Fitting a helical minibinder to a Streptomyces zinc-finger protein

The surface covered by the binder in this exercise was made mostly of loops, with small contributions from helix and strand, and it mixed aromatic and other nonpolar side chains with charged ones. It belonged to a zinc-finger domain-containing protein from Streptomyces, of which the sequence below may be just one domain.

Target sequence: MAIEEEREAARRRAEERRPPPPDWLMERGIGAESPPVRVHQGWCDMAKGVRVKGISEDQARRALYGHVEACPFCNPDTALRVIPE

Starting minibinder, 93 residues: DMIELMIEAVEELEKARPKTEEEARRLGEEIIERLAKEKGLEKALKSYLWVFGYMVRRVEREYGKDLSAEELIKALKKMFERNARKRRRRRNS

Structure prediction before any mutation:
Amino acid sequence: MAIEEEREAARRRAEERRPPPPDWLMERGIGAESPPVRVHQGWCDMAKGVRVKGISEDQARRALYGHVEACPFCNPDTALRVIPE
Amino acid sequence: DMIELMIEAVEELEKARPKTEEEARRLGEEIIERLAKEKGLEKALKSYLWVFGYMVRRVEREYGKDLSAEELIKALKKMFERNARKRRRRRNS
């Protein structure tokens, strides 16, 4: 009984230490230059199966402000209230 | 909203009971176009069709040959509903 409680506590500590899924993703193109292609929210299924890297909120804002395309499925620009010019 | 429009379109597609995968794809595109026009979202229509086509191709890769219209429609509905749940969790967390 005490051993099982300790095992559950260890599992919970491991889960709490696991980095959370990224809130924002940068999709990059193929090739050595790896150009930015599209920004996605972290839950976006359009980002599965393509090259993505987690980025911070500030990095996502900078990319969208710099005219990197906002994914039309998950609308990260709307979520961040970014109006690119 | 893109996800909500897609769910509505797939529900109409399901009721229409297309006979083949190709008929389902074609009719789905027609429904999306109509819904976008009705909702005043014509500027985004190209994006809606791109997302729909992307999800169709993804289902085709998973199921391979012999994908039925019913299987395609169910898979599309599941995908869009799953993404709606993920979006709600993000906003509520």

Nothing here was measured: the structures and the effects on binding all came from computation. A script chose the substitutions, and each step was built on and compared with the best design so far, which I call the template.

Step 1. R90->T shortened a side chain near the end of the binder's helix 4 and removed its positive charge. The starting design could not be placed reliably on the target, so the arginine had no known partners. Predicted binding stayed about the same. The variant's placement was uncertain too, and the starting design remained the template.

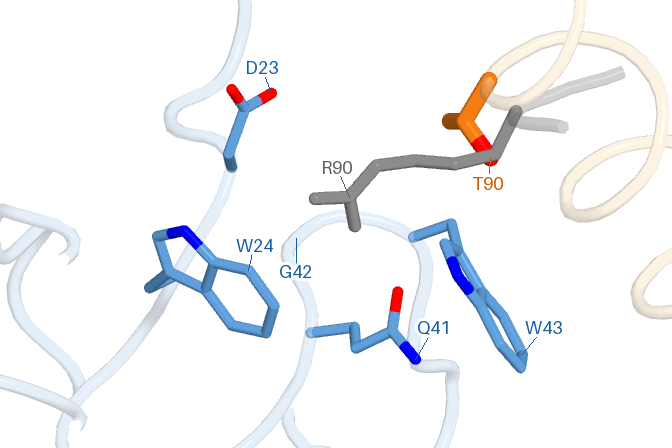
R90->T is shown with the old side chain in gray, the new one in orange, and target residues D23, W24, Q41, G42 and W43 in blue. Here and below, any dashes link polar atoms that lie close in one sampled model; the discussion ignores those that don't recur across predictions.

Step 2. I3->V + S47->W + R90->H trimmed a side chain in binder helix 1, added a bulky ring to helix 3 and put a histidine in helix 4. None of the old residues had dependable contacts. The combination underperformed in silico and was dropped. With no trustworthy model of the complex, the loss could not be traced to any one substitution.

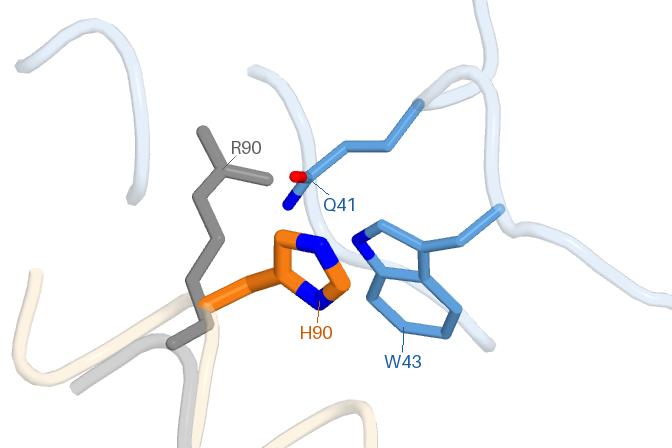
R90->H is shown with target Q41 and W43, with the old binder laid onto the new pose.

Step 3. M55->I + K86->G + R90->K changed one position in helix 3 and two in helix 4, all with unknown partners. This variant was predicted to bind worse and was discarded. Its position on the target was again unresolved. Glycine tends to destabilize helices, which may have mattered, but that substitution was not tested alone.

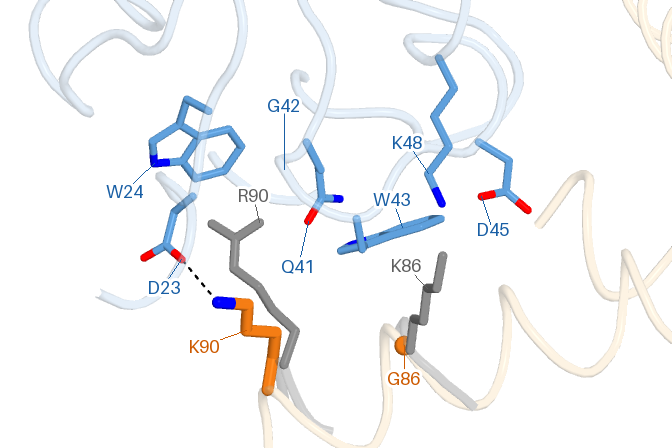
R90->K + K86->G are shown with target D23, W24, Q41, G42, W43, D45 and K48.

Step 4. R90->E reversed the charge of the binder's R90, which still had no assignable contacts. The prediction hardly moved, and the template was kept. No definite binding mode emerged, so the charge at this position did not seem to be what limited the starting design.

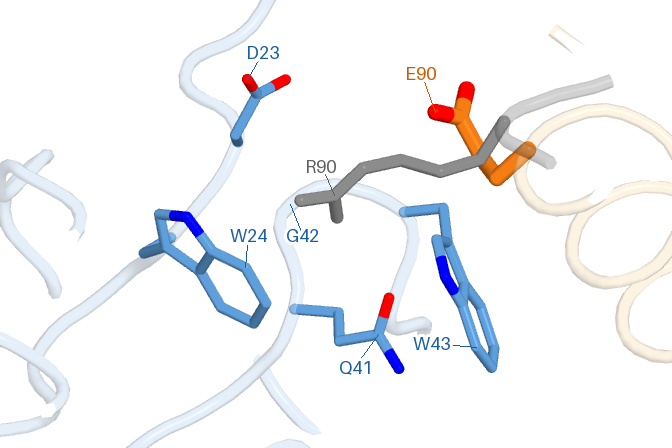
R90->E appears alongside target D23, W24, Q41, G42 and W43.

Step 5. R58->K exchanged one positive side chain for another in helix 3, where the arginine's partners were undefined. The substitution was predicted to be harmless, with no real gain. The lysine was modelled with a hydrogen bond to the backbone of target K48, but that apparently added too little, and the template kept R58.

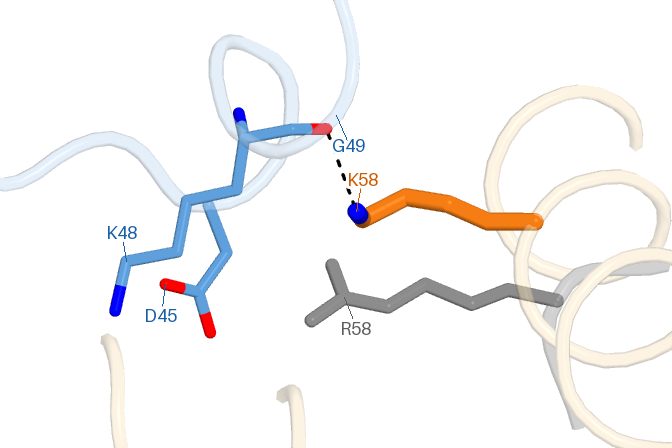
R58->K is shown with target D45, K48 and G49.

Step 6. N83->Y replaced a small amide in helix 4, also without established contacts, with a large aromatic side chain. It was predicted to be harmful and was left behind. The complex remained too uncertain to supply a structural reason.

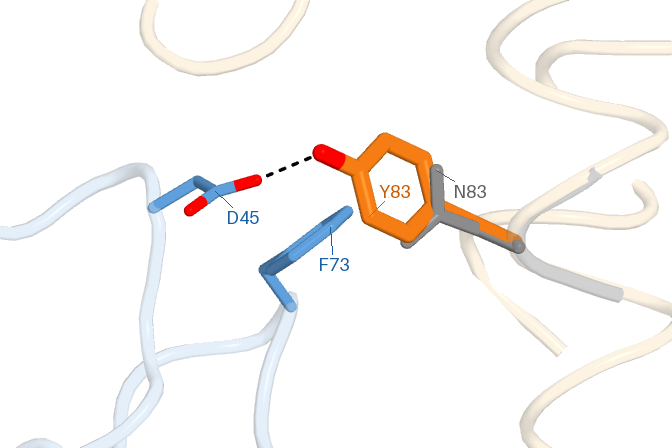
N83->Y is shown with target D45 and F73, with the old binder superimposed on the new pose.

Step 7. M55->F put a rigid ring in place of a flexible helix 3 methionine whose contacts were unknown. The variant outperformed the starting design in silico and became the template. The binder now had a credible position, with its F55 resting against target D45, M46 and F73. The ring probably gave the target's methionine and phenylalanine a broad nonpolar face to settle on. Isoleucine here had brought no gain in step 3, though other substitutions clouded that comparison.

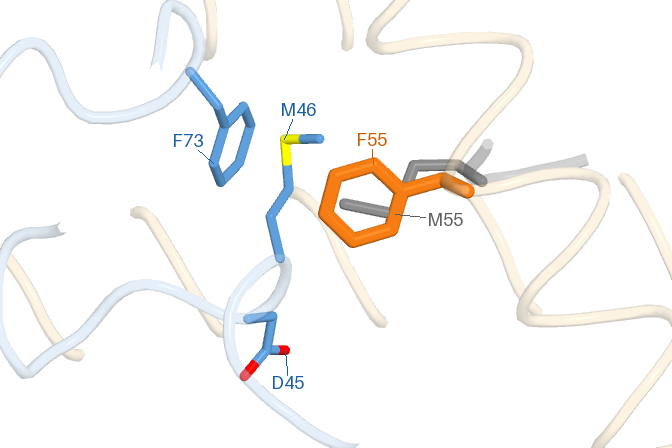
M55->F is shown with target D45, M46 and F73.

Step 8. E62->D shortened an acidic side chain farther along helix 3 that made no persistent contact with the target. Predicted binding was essentially unchanged, and E62 stayed. The aspartate did not engage the target either, which likely explained the indifference.

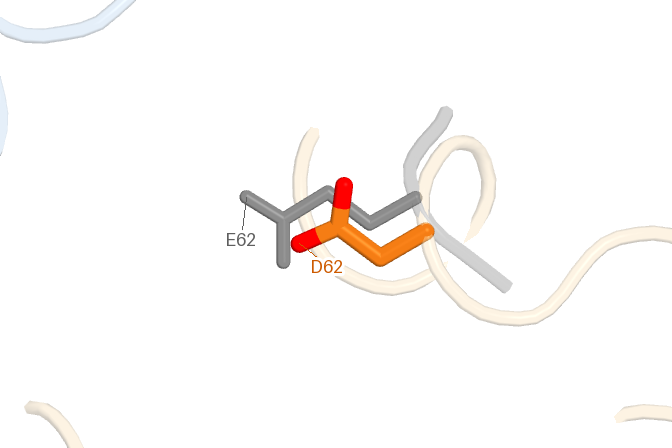
E62->D is shown with no target residue near enough to draw.

Step 9. R87->W replaced a helix 4 arginine that lay against target W43. The variant underperformed in silico and was rejected. It no longer had a well-defined place on the target. Arginine can lay its long chain and flat, charged tip along a tryptophan ring, and a bulky, rigid indole presumably could not reproduce that fit.

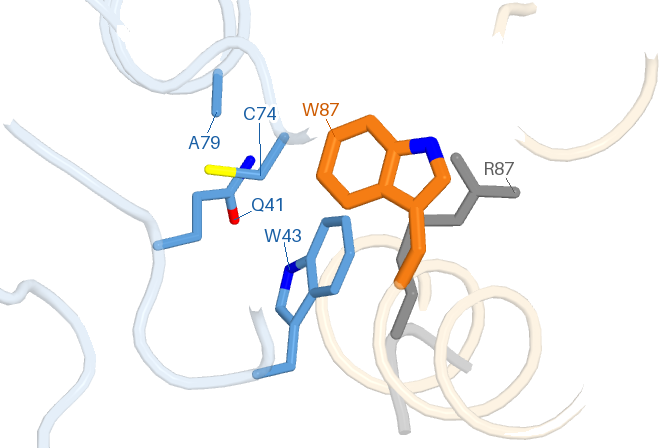
R87->W is shown with target Q41, W43, C74 and A79, with the variant laid onto the earlier design's pose.

Step 10. I3->P + Y54->H + R87->Q altered three helices at once. Binder I3 had touched target W43 and F73, binder Y54 had leaned on target M46 and hydrogen-bonded to its backbone, and binder R87 had met target W43. Together the substitutions were predicted to be harmful, so the template stood. The modelled complex became unreliable. A helix-distorting proline or the loss of the arginine could have been responsible, but this step could not separate the three effects.

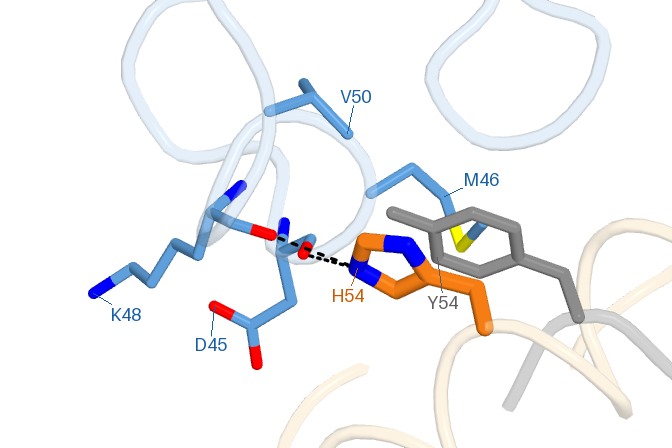
Y54->H is shown with target D45, M46, K48 and V50.

Step 11. Y54->H + R90->A replaced the helix 3 tyrosine that contacted target M46 and the helix 4 arginine that, in this template, rested on target W43. The pair was predicted to bind better, and both substitutions were carried forward. Binder H54 still touched target M46, without the tyrosine's backbone hydrogen bond, while binder A90 only grazed target W43. These contacts did not explain the gain, and neither substitution could be credited alone.

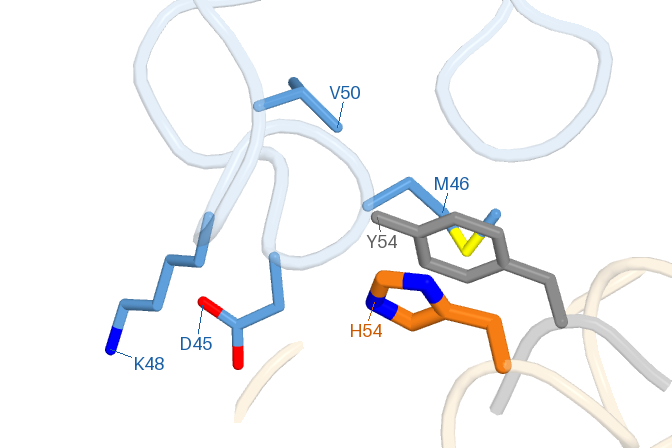
Y54->H is shown with target D45, M46, K48 and V50.

Step 12. I3->P, this time alone, removed the helix 1 isoleucine that sat against target W43 and F73. Binding was predicted to be worse, and I3 was retained. The variant could not be placed with any certainty. Proline has less nonpolar reach and constrains the backbone, so it may have spoiled both the contact with those rings and the shape of the helix's first turn.

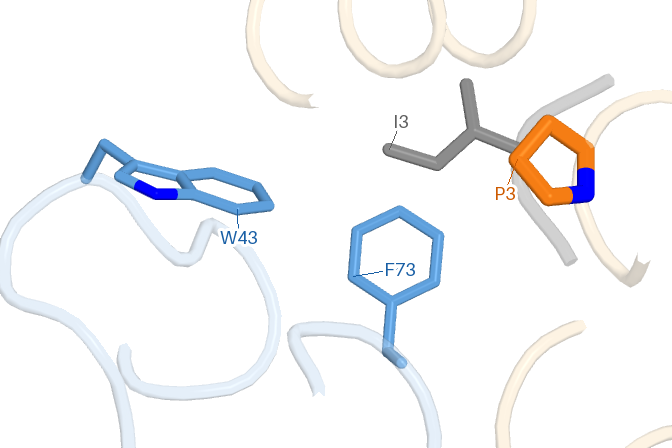
I3->P is shown with target W43 and F73.

Step 13. R87->L put a shorter, purely nonpolar side chain where the binder's arginine met target W43. It underperformed the template in silico and was not kept. Leucine still touched that tryptophan, but binder I3 lost its contact with the same ring, and binder N83 lost its hydrogen bond to the backbone of target D45. Merely touching target W43 thus seemed insufficient, and arginine's length or charge may have kept the nearby contacts aligned.

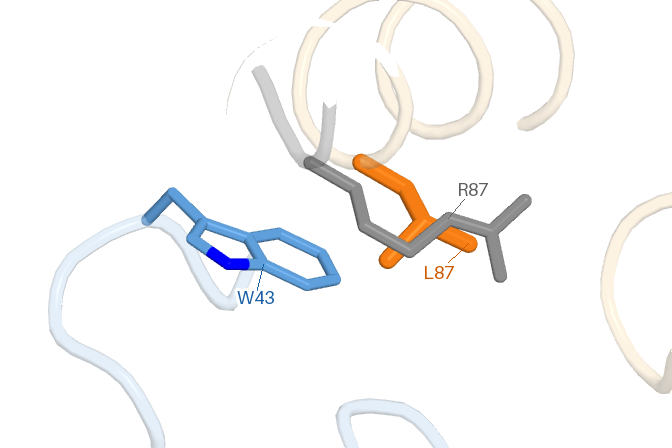
R87->L appears beside target W43.

Step 14. R85->E reversed a charge in helix 4, at a residue with no lasting contact with the target. The effect was neutral in silico, and the template did not change. The glutamate found no partner either, suggesting that this side of the helix mattered little for recognition.

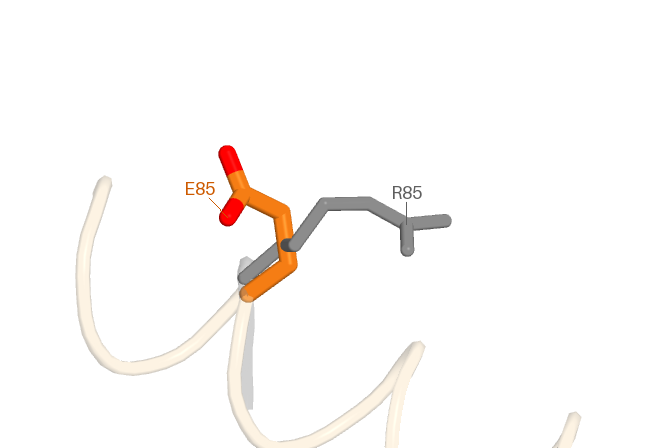
R85->E is shown without target residues, none being close enough to draw.

Step 15. N83->Q lengthened a helix 4 amide by one methylene group. The asparagine had touched target W43, D45 and F73, hydrogen-bonding to both the side chain and the backbone of D45. The variant was predicted to bind far better and became the template. Glutamine preserved those contacts and added a hydrogen bond to the backbone of target W43. Elsewhere, binder H54 gained a hydrogen bond to the backbone of target K48, and binder R58 traded its bond to the backbone of target D45 for packing against that residue. Binder R82 was no longer close to the like-charged target K48, although binder K86 lost its salt bridge to target D45. The extra reach probably let the amide engage more of the target's backbone and allowed the surrounding interface to settle.

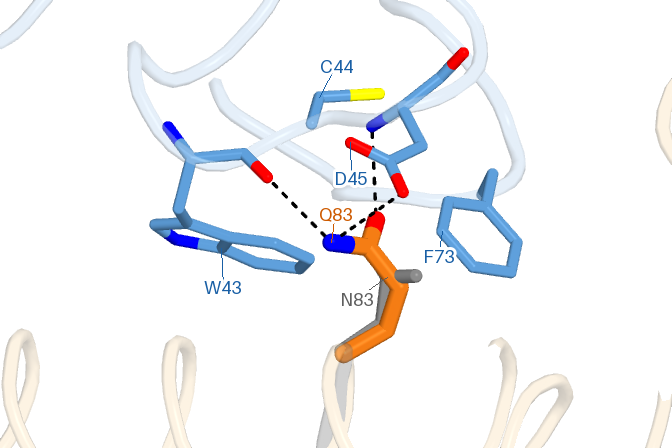
N83->Q is shown with target W43, C44, D45 and F73.

Step 16. I3->P + E62->D + R87->Q changed the binder's isoleucine against target W43 and F73, its noncontacting helix 3 glutamate, and its arginine against target W43. The set was predicted to be very harmful and was discarded. No dependable binding mode survived, even with binder Q83 present. On earlier templates the proline alone had hurt and the aspartate alone had not, so I3->P was a likely contributor, possibly along with R87->Q.

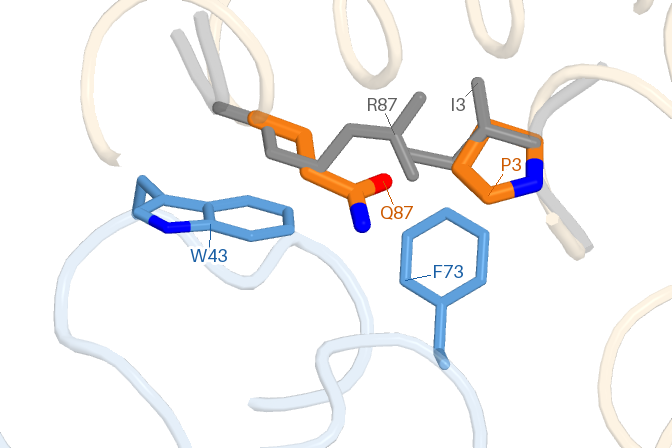
I3->P + R87->Q are shown with target W43 and F73.

Step 17. R58->L + E62->D + E81->K combined two substitutions in helix 3 with a charge reversal in helix 4. Binder R58 had lain against target D45 and K48 and formed a salt bridge with D45, while neither glutamate had a regular partner on the target. The combination outperformed the template in silico, and all three substitutions were adopted. Binder L58 rested on target K48, binder H54 gained a hydrogen bond to the backbone of target M46, and the binder's D62 and K81 stayed out of the interface. Leucine may have suited the lysine's hydrocarbon stem without putting another positive charge beside it, but no variant isolated that effect.

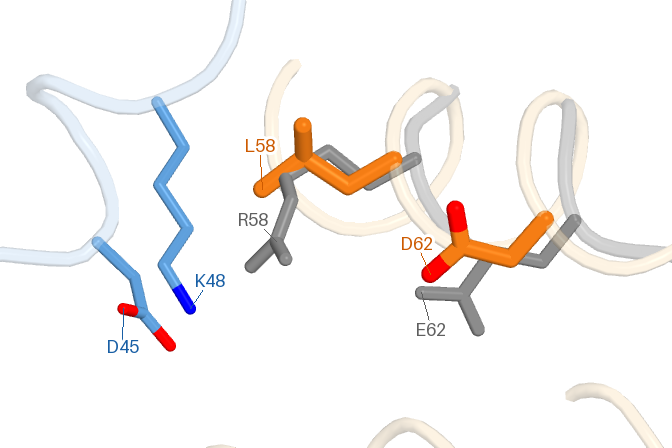
R58->L + E62->D are shown with target D45 and K48.

Step 18. Q83->Y replaced the glutamine that touched target W43, D45 and F73 and hydrogen-bonded to the backbone of the first two, as well as to the D45 side chain. Predicted binding was far worse, so Q83 stayed. Tyrosine touched the same residues and still bonded to the aspartate's side chain, but the backbone hydrogen bonds were gone. Binder I3 came away from target W43 and F73, and binder K86 from target W43, while binder W50 picked up target C71. The ring was probably too bulky for this spot and could not stand in for the amide's paired donor and acceptor, consistent with its poor showing in step 6.

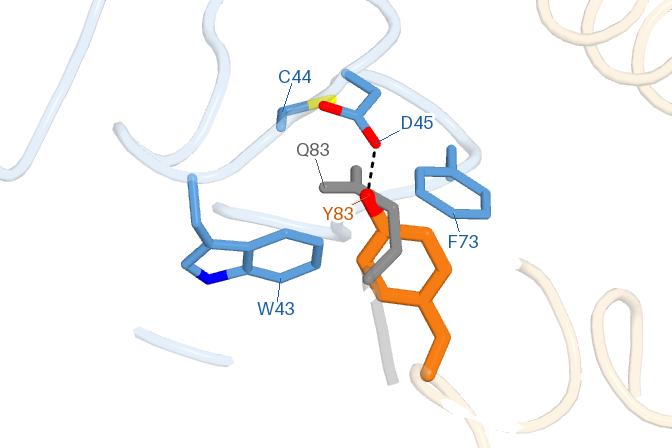
Q83->Y is shown with target W43, C44, D45 and F73.

Step 19. V51->T + R87->H introduced a hydroxyl where a helix 3 valine met target M46 and F73, and a small ring where the helix 4 arginine met target W43. The pair underperformed in silico by a wide margin and was rejected. The binder shifted on the target. Its T51 made no consistent contact, while its H87 touched target W43, C74 and N75 and hydrogen-bonded to N75. Binder M6 and Y48 reached target F73, and binder W50 exchanged target R38 for V50, but binder I3 lost target W43 and binder S47 lost target P72. The new contacts apparently made a poorer fit, and either the added polarity at position 51 or the missing arginine could have caused the shift.

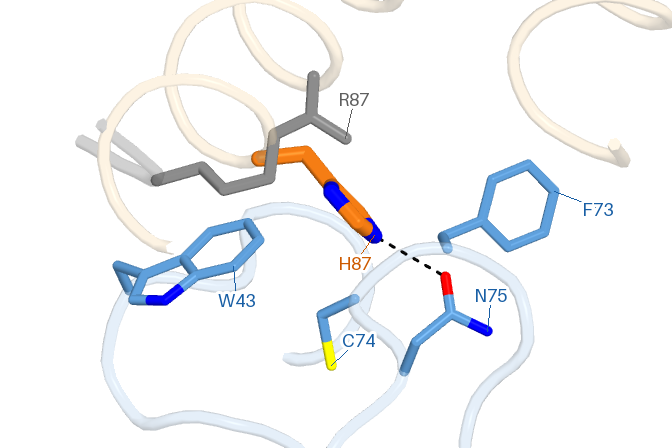
R87->H is shown with target W43, F73, C74 and N75.

The best design overall was the template from step 17, carrying Y54->H + M55->F + R58->L + E62->D + E81->K + N83->Q + R90->A. It was predicted to bind far better than the starting design, with a confidently modelled interface.

Final sequence: DMIELMIEAVEELEKARPKTEEEARRLGEEIIERLAKEKGLEKALKSYLWVFGHFVRLVERDYGKDLSAEELIKALKKMFKRQARKRRRARNS

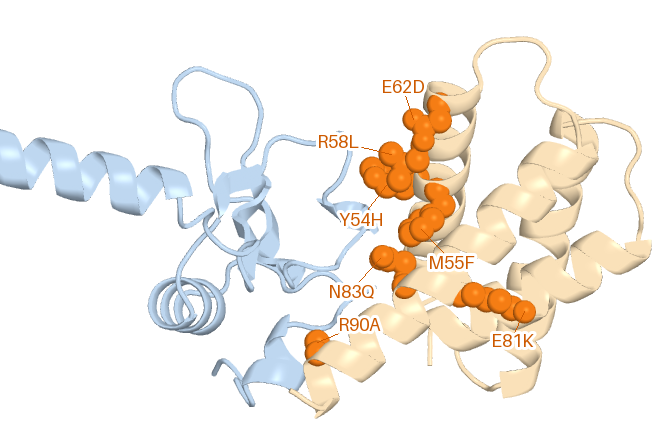
The whole final complex is shown with the target in pale blue, the binder in pale orange, and the side chains that differ from the start as orange spheres.

For this target, the predictions favored nonpolar cover over its M46, P72 and F73. An aromatic ring at binder position 55 was helpful by itself, and binder V51 joined it against target M46 and F73. The binder's M2, S47, W50 and F80 completed that cover, though none was tested alone. Toward target K48, the favored design had H54 hydrogen-bonding to the target's backbone and an uncharged L58 against the lysine, both supported only as parts of combinations.

Around target W43 and D45, the predictions favored glutamine at binder position 83, an amide long enough to reach the backbone of both residues. They also favored keeping the binder's nonpolar I3 and long, positive R87 against the tryptophan, with its K86 alongside. The binder choices to avoid were proline at 3, tyrosine at 83, tryptophan or leucine at 87, and threonine at 51 combined with histidine at 87. Single substitutions outside the interface, at binder positions 62 and 85, made little predicted difference.